Q: The target is a Death-on-curing family protein from Cyanobacteriota: MSIHWLSMRLVIAIHQEQISEHGGADGLRDKGLLESALIRPQNQYYYHKITNISSLASTYTFSIVKNHPFIDGNKRTGFISGVTFLMLNGSHFTASEVEVVHIIQTLASGRITEEELQQWFVKKSKQMNN

The starting antibody Fv, numbered sequentially along each chain, is: VH: QVQLVQSGAEVKKPGSSVKVSCKASGYTFSGSTIHWVRQAPGQGLEWMGEIWIRLGLKDYNQRFKGRVTITADESTSTAYMELSSLRSEDTAVYYCARVVYVYGKYTAIWGQGTLVTVSS VL: DIVMTQTPLSLSVTPGQPASISCRSSQSLMRNDDKYSLHWYLQKPGQSPQLLIYEASNRASGVPDRFSGSGSGTDFTLKISRVEAEDVGVYYCMQDYLDTYTFGQGTKLEIK

The two are predicted to dock like this:
Amino acid sequence: MSIHWLSMRLVIAIHQEQISEHGGADGLRDKGLLESALIRPQNQYYYHKITNISSLASTYTFSIVKNHPFIDGNKRTGFISGVTFLMLNGSHFTASEVEVVHIIQTLASGRITEEELQQWFVKKSKQMNN
Amino acid sequence: QVQLVQSGAEVKKPGSSVKVSCKASGYTFSGSTIHWVRQAPGQGLEWMGEIWIRLGLKDYNQRFKGRVTITADESTSTAYMELSSLRSEDTAVYYCARVVYVYGKYTAIWGQGTLVTVSS
Amino acid sequence: DIVMTQTPLSLSVTPGQPASISCRSSQSLMRNDDKYSLHWYLQKPGQSPQLLIYEASNRASGVPDRFSGSGSGTDFTLKISRVEAEDVGVYYCMQDYLDTYTFGQGTKLEIK
Repeated sequence: MSIHWLSMRLVIAIHQEQISEHGGADGLRDKGLLESALIRPQNQYYYHKITNISSLASTYTFSIVKNHPFIDGNKRTGFISGVTFLMLNGSHFTASEVEVVHIIQTLASGRITEEELQQWFVKKSKQMNN
Repeated sequence: QVQLVQSGAEVKKPGSSVKVSCKASGYTFSGSTIHWVRQAPGQGLEWMGEIWIRLGLKDYNQRFKGRVTITADESTSTAYMELSSLRSEDTAVYYCARVVYVYGKYTAIWGQGTLVTVSS
Repeated sequence: DIVMTQTPLSLSVTPGQPASISCRSSQSLMRNDDKYSLHWYLQKPGQSPQLLIYEASNRASGVPDRFSGSGSGTDFTLKISRVEAEDVGVYYCMQDYLDTYTFGQGTKLEIK
């Protein structure tokens, strides 16, 4: 199966949209940290044999939030990047808006492990043709 | 070795509430979900709800609609299920279970069960 | 909610003979990783349920190889190649595909 990976251009566009809609300081704090976050799901797929699309999506979200490559909007950009990856690869996200806000806030506070976020993405992702 | 140890049997009157505890021994609740499942005498298993402890998320079976409250205390590795407005048909054994995906394997650990008897 | 239907509800089996239990779901249980959110539990008399099979076909740790699971989509089967006395109890299928989880009605296995 061909996987549609997120490009840096796409993630920067997602970030710009999130700042425009929700406020905060625009800007990329560290391009290298963004590059590192965006390659990590590909490394998991190719070198660690992680093939679950929902797991790979969670890696985008976690790595962007953890690496904090933007001045503001890292948690929203991280989450929307994960969901965008799901949608590009034939899945949609089913969690309620209230649940998403709660998880994003908890992730930003550092209280969610990567394994916990992965399980949540797996549980809340469904194939569009299912 | 990991175990879930539940609180002891209870006898309750209709209209009251019961709170069952479920303590993990051998490790903390970190990174897990705790489910509550009941079994009326001679009947099958009925899922009541779950708590994702570190995520702070809860899901409930709509059949219990507002009567079930699931909580956890991470510092004591203990989960709780409270069922309010008890009826005689709530007489059952109540189980807690930890269900996790560990190293690509699905694991499930169940408590010993807590008999709750509701009689007038 | 996803409805889980088991057949038969009761089995009486001579030791050493095979047994087969069917579980049908009201909708597909296939995940986006091509695995199934369908699991089998055994509840022996007087005991808590214990996991036998996860994700339709994988034996849980410590489960003898005479137990096997198969199926896809909405139709799943648990087989016991040679029933032993210790296999008595009630067998449940369970789905965890949606936010709410449901069990089948259970299949009671007895020795003739």

A: Every structure here, and every gain, loss or lack of change in binding, is computed rather than measured.

Q: What does D to R at light-chain position 33 do?

A: Light-chain D33 lies against target N52 and hydrogen-bonds to it. The mutation is predicted to strengthen binding, and this candidate becomes the parent, the design that further mutations build on. Arginine rests against target M1 and I53 and hydrogen-bonds to N89 and the S2 backbone, while its own backbone bonds to target Q127. Its long reach and hydrogen-bond donors probably suit this patch. Elsewhere, heavy-chain Y101 and Y103 gain contacts, and light-chain N32 loses its bond to target S91.

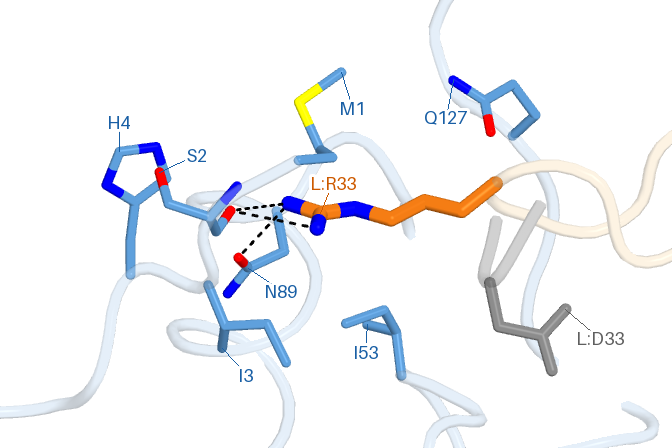
Light-chain D to R at position 33, with the old side chain gray, the new one orange, and target residues including M1, S2, I53 and N89 blue. In every panel, a dashed line is a polar contact in that particular model; the text goes by what most predictions agree on, which may be fewer bonds.

Q: What about M to L at light-chain position 30, together with L to D at light-chain position 98?

A: In the parent, M30 touches target Q127, and L98 bonds through its backbone to target K123. This candidate is predicted to bind more tightly, so both mutations carry forward. Those contacts persist, and D98 adds a salt bridge to target K126, although light-chain D99 loses its bridge to target K124. An acid beside this lysine-rich stretch plausibly helps, but neither mutation is tested alone.

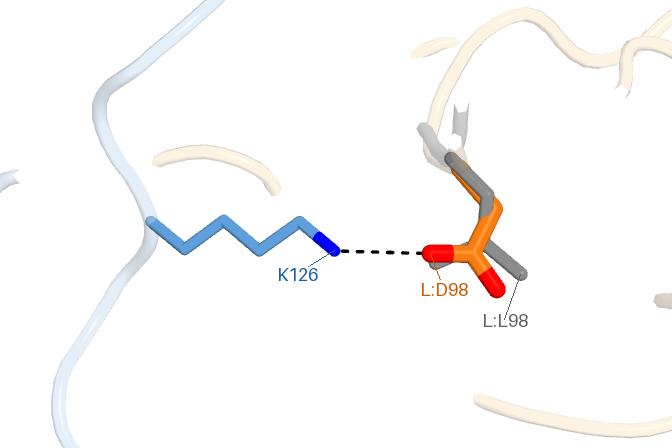
Light-chain L to D at position 98, beside target K126.

Q: How does L to I at heavy-chain position 55 fare with R to I at light-chain position 33?

A: Heavy-chain L55 nestles against target I103, I112 and W120, with its backbone bonded to H102. Light-chain R33 holds the patch around target M1, S2 and N89. The pair is predicted to impair binding severely, and the parent stays. Heavy-chain I55 keeps only target H102 and I103, while light-chain I33 touches target M1 and I53 without any hydrogen bonds. Both sites lose contacts, so either could contribute.

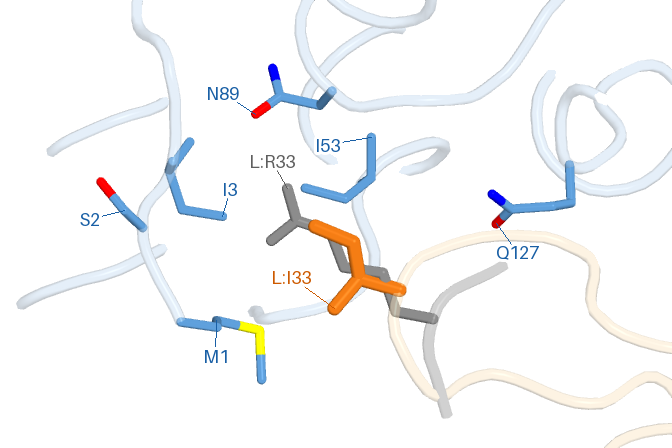
Light-chain R to I at position 33, near target M1, S2, I53 and N89.

Q: And R to I at light-chain position 33 by itself?

A: The arginine again starts with bonds to target S2, N89 and Q127, lying along M1 and I53. The candidate is predicted to bind more weakly and is set aside. Isoleucine touches only target M1, which suggests that a short hydrophobic group cannot replace arginine's polar reach. The loss is smaller than for the pair, so the heavy-chain mutation seems to add to the damage there.

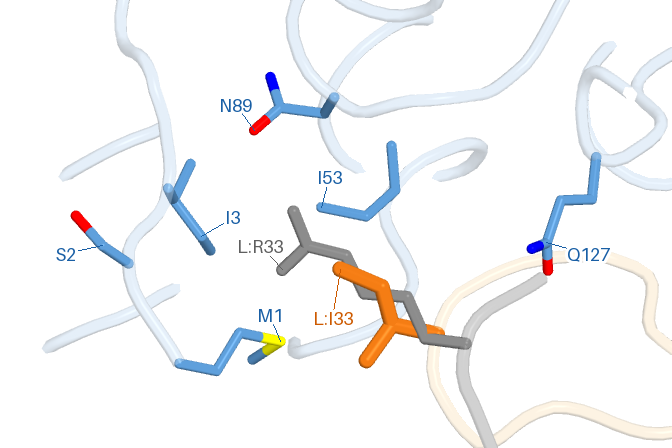
Light-chain R to I at position 33, with target M1, I53, N89 and Q127.

Q: What happens with R to D at light-chain position 31?

A: Light-chain R31 hydrogen-bonds to the target backbone at K123 and S125, and pairs backbone to backbone with Q127. Aspartate is predicted to weaken binding greatly, so arginine stays. No reliable pose emerges, leaving the new contacts unknown. One possible reason is that backbone carbonyls need hydrogen-bond donors, which the aspartate side chain lacks.

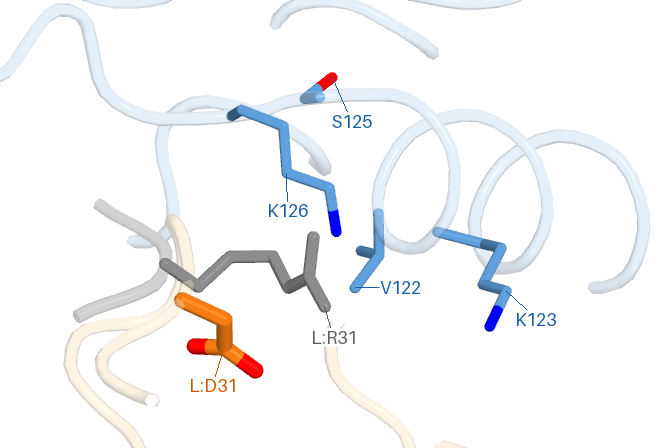
Light-chain R to D at position 31, with target V122, K123, S125 and K126.

Q: What does G to D at heavy-chain position 104 change?

A: This CDR-H3 glycine has no lasting contact with the target. With aspartate, the antibody is predicted to bind more tightly, and it becomes the parent. D104 sits against target I50 and hydrogen-bonds to T51 and to the backbone of T51 and N52. The carboxylate probably anchors the loop by accepting bonds from backbone amides. Next door, heavy-chain Y103 gains packing and a hydrogen bond with target E115.

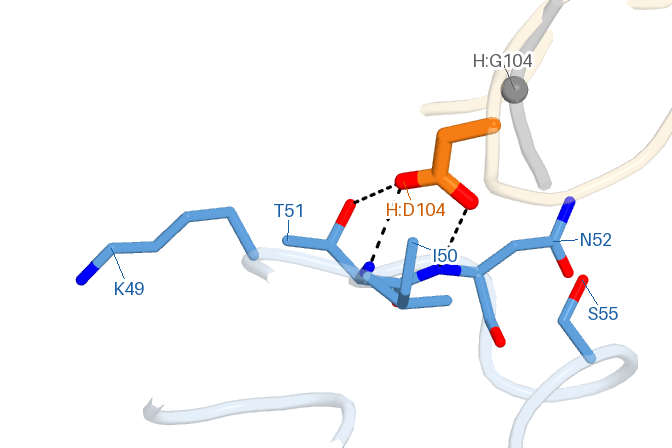
Heavy-chain G to D at position 104, beside target I50, T51 and N52.

Q: How about G to Y at heavy-chain position 31, plus Y to W at light-chain position 97?

A: Heavy-chain G31 bonds through its backbone to target E116, and light-chain Y97 leans on target K126. Binding is predicted to stay about the same, and neither mutation is kept. The new tyrosine touches target E115 and E116, with its backbone bonded to Q119, while the tryptophan still meets K126. Heavy-chain E50 gains a salt bridge to target K123, but light-chain D98 loses its own to target K126, so gains and losses may cancel.

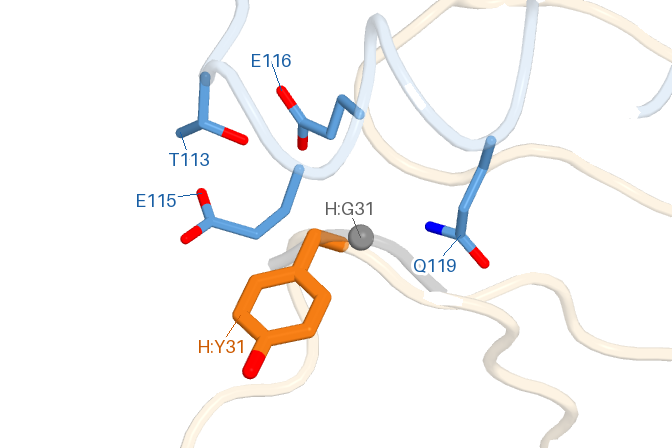
Heavy-chain G to Y at position 31, near target E115, E116 and Q119.

Q: What does L to I at heavy-chain position 55 do alone?

A: The leucine still contacts target H102, I103, I112 and W120. The mutation is predicted to leave binding essentially unchanged, and the parent keeps leucine. Isoleucine touches target I103, I112 and E116, giving up W120 and the bond to H102. This hydrophobic patch apparently accepts either shape here. The seeming cost in the earlier pair may depend on the accompanying mutation or on the different parent.

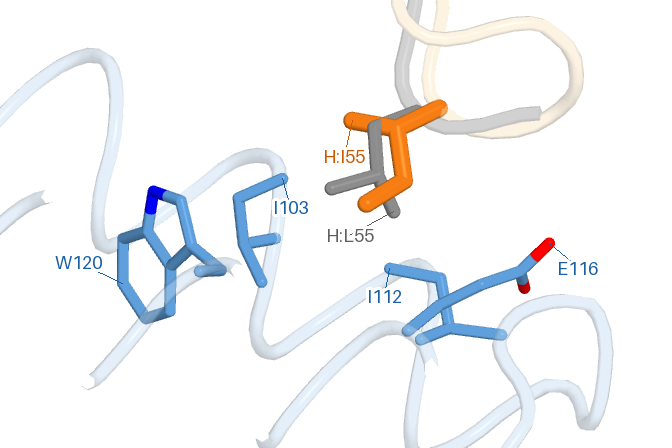
Heavy-chain L to I at position 55, among target I103, I112, E116 and W120.

Q: And L to Y at light-chain position 30?

A: Light-chain L30 rests on target Q127. This candidate is predicted to bind about as tightly as the parent, which stays. Tyrosine meets the same glutamine, so the larger ring seems to add little. Contacts shift elsewhere, including a new salt bridge from heavy-chain E50 to target K123, with no clear net benefit.

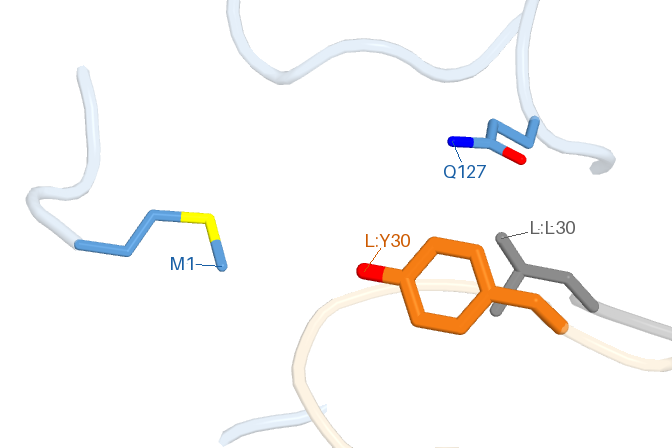
Light-chain L to Y at position 30, with target M1 and Q127.

Q: What follows from D to I at heavy-chain position 104, with D to E at light-chain position 96?

A: Heavy-chain D104 grips the target loop from I50 to N52, whereas light-chain D96 only grazes target K123. The candidate is predicted to bind far more weakly and is dropped. E96 forms a salt bridge with target K123, but I104 merely brushes target K49 and I50. Heavy-chain Y103 also loses target E115, and heavy-chain L55 loses target W120. Removing the aspartate's hydrogen bonds is a likely cause, though the pair does not isolate it.

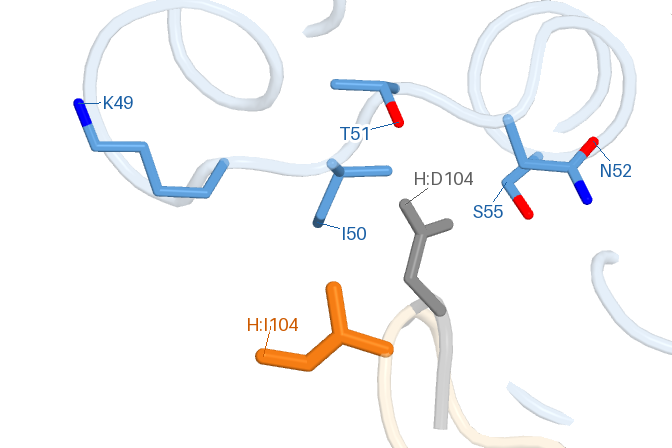
Heavy-chain D to I at position 104, near target K49, I50, T51 and N52.

Q: What about R to E at light-chain position 33?

A: In this parent, R33 bonds to target N89 and the backbone of M1 and S2, besides contacting I53 and Q127. Glutamate is predicted to impair binding, so it is not adopted. It retains only the packing against target I53 and the backbone bond to Q127. Since isoleucine also falls short and arginine improves on aspartate, the site probably wants length combined with hydrogen-bond donors.

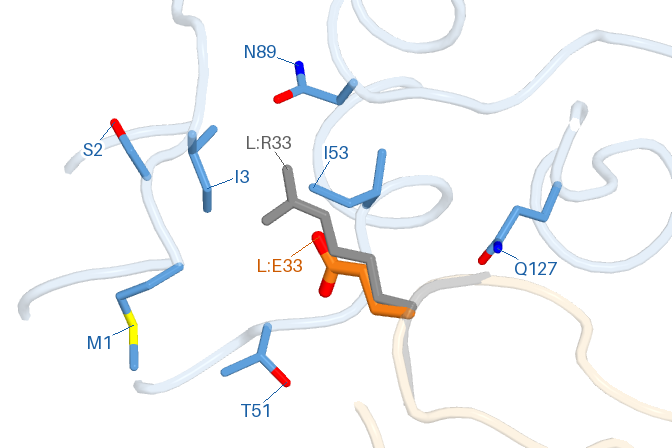
Light-chain R to E at position 33, with target M1, S2, I53, N89 and Q127.

Q: How does K to G at light-chain position 35 turn out?

A: Light-chain K35 hydrogen-bonds to target T51 and lies against N52. The mutation is predicted to weaken binding, and lysine remains. Glycine makes no stable contact, so the lysine likely helps hold the same target loop that heavy-chain D104 engages. Glycine may also make CDR-L1 more flexible.

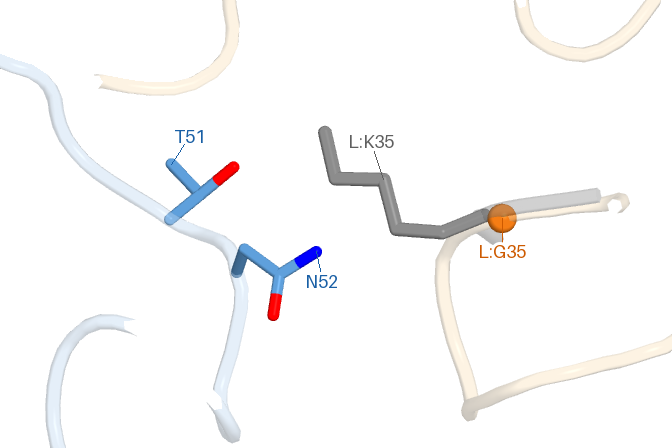
Light-chain K to G at position 35, beside target T51 and N52.

Q: What of L to N at heavy-chain position 57, combined with D to S at heavy-chain position 104?

A: L57 lies across target E99 and I103, while D104 bonds to target T51 and N52. Together the mutations are predicted to weaken binding sharply, leaving the parent in place. N57 hydrogen-bonds to target E99 but loses I103, and S104 scarcely reaches target K49 and I50. Serine is polar, yet it does not reproduce the carboxylate's bonds. Lost hydrophobic contact and lost anchoring may both matter.

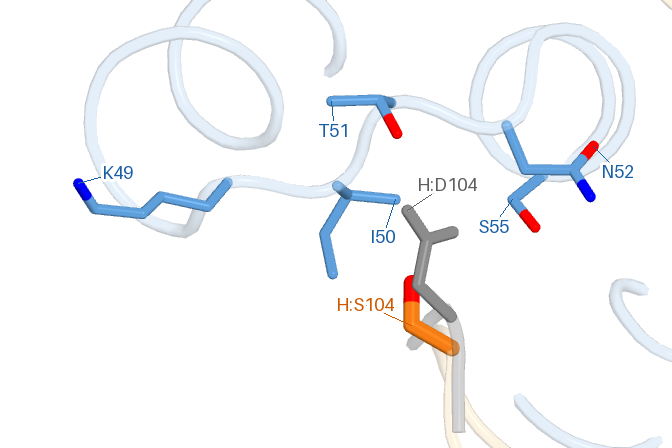
Heavy-chain D to S at position 104, with target K49, I50, T51 and N52.

Q: And S to Q at heavy-chain position 30?

A: Heavy-chain S30 makes only glancing contact with target T113 and E116. Little change in binding is predicted, and the mutation is not kept. Glutamine skims the same residues, probably because this position lies at the rim. Light-chain D98 loses its salt bridge to target K126, which suggests that this bridge is not essential.

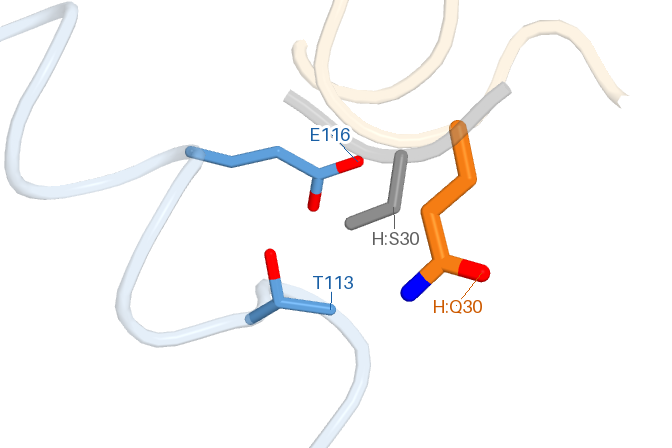
Heavy-chain S to Q at position 30, near target T113 and E116.

Q: Which design comes out best overall?

A: It is the current parent, with light-chain M to L at position 30, D to R at position 33 and L to D at position 98, plus heavy-chain G to D at position 104. It is predicted to bind far more tightly than the start, and its interface is modelled with confidence.

Its sequence is: VH: QVQLVQSGAEVKKPGSSVKVSCKASGYTFSGSTIHWVRQAPGQGLEWMGEIWIRLGLKDYNQRFKGRVTITADESTSTAYMELSSLRSEDTAVYYCARVVYVYDKYTAIWGQGTLVTVSS VL: DIVMTQTPLSLSVTPGQPASISCRSSQSLLRNRDKYSLHWYLQKPGQSPQLLIYEASNRASGVPDRFSGSGSGTDFTLKISRVEAEDVGVYYCMQDYDDTYTFGQGTKLEIK

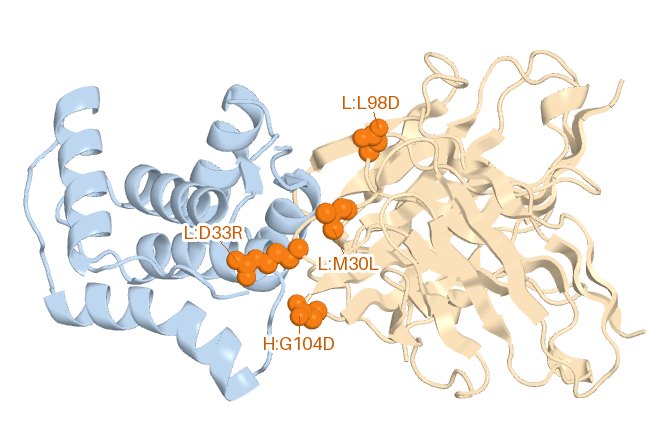
The whole final complex, with the target pale blue, the antibody pale orange, and side chains that differ from the start as orange spheres.

Q: What does this target want from a binder?

A: The predictions favor side chains that hydrogen-bond to its exposed backbone. That means arginine at light-chain position 33 for target M1, S2 and nearby N89, arginine at light-chain position 31 for target K123 and S125, and aspartate at heavy-chain position 104 for target T51 and N52, supported by light-chain K35.

Hydrophobic contact comes from heavy-chain W52, L55 and L57, around target I103, I112 and W120. Heavy-chain R54 pairs with target E116, though neither it nor W52 is varied. Extra bulk at heavy-chain positions 30 and 31 or light-chain positions 30 and 97 brings no evident gain.

The predictions disfavor aspartate at light-chain position 31, an acid or isoleucine at light-chain position 33, and glycine at light-chain position 35. Replacing heavy-chain D104 with isoleucine or serine also looks costly, although that evidence comes from paired mutations.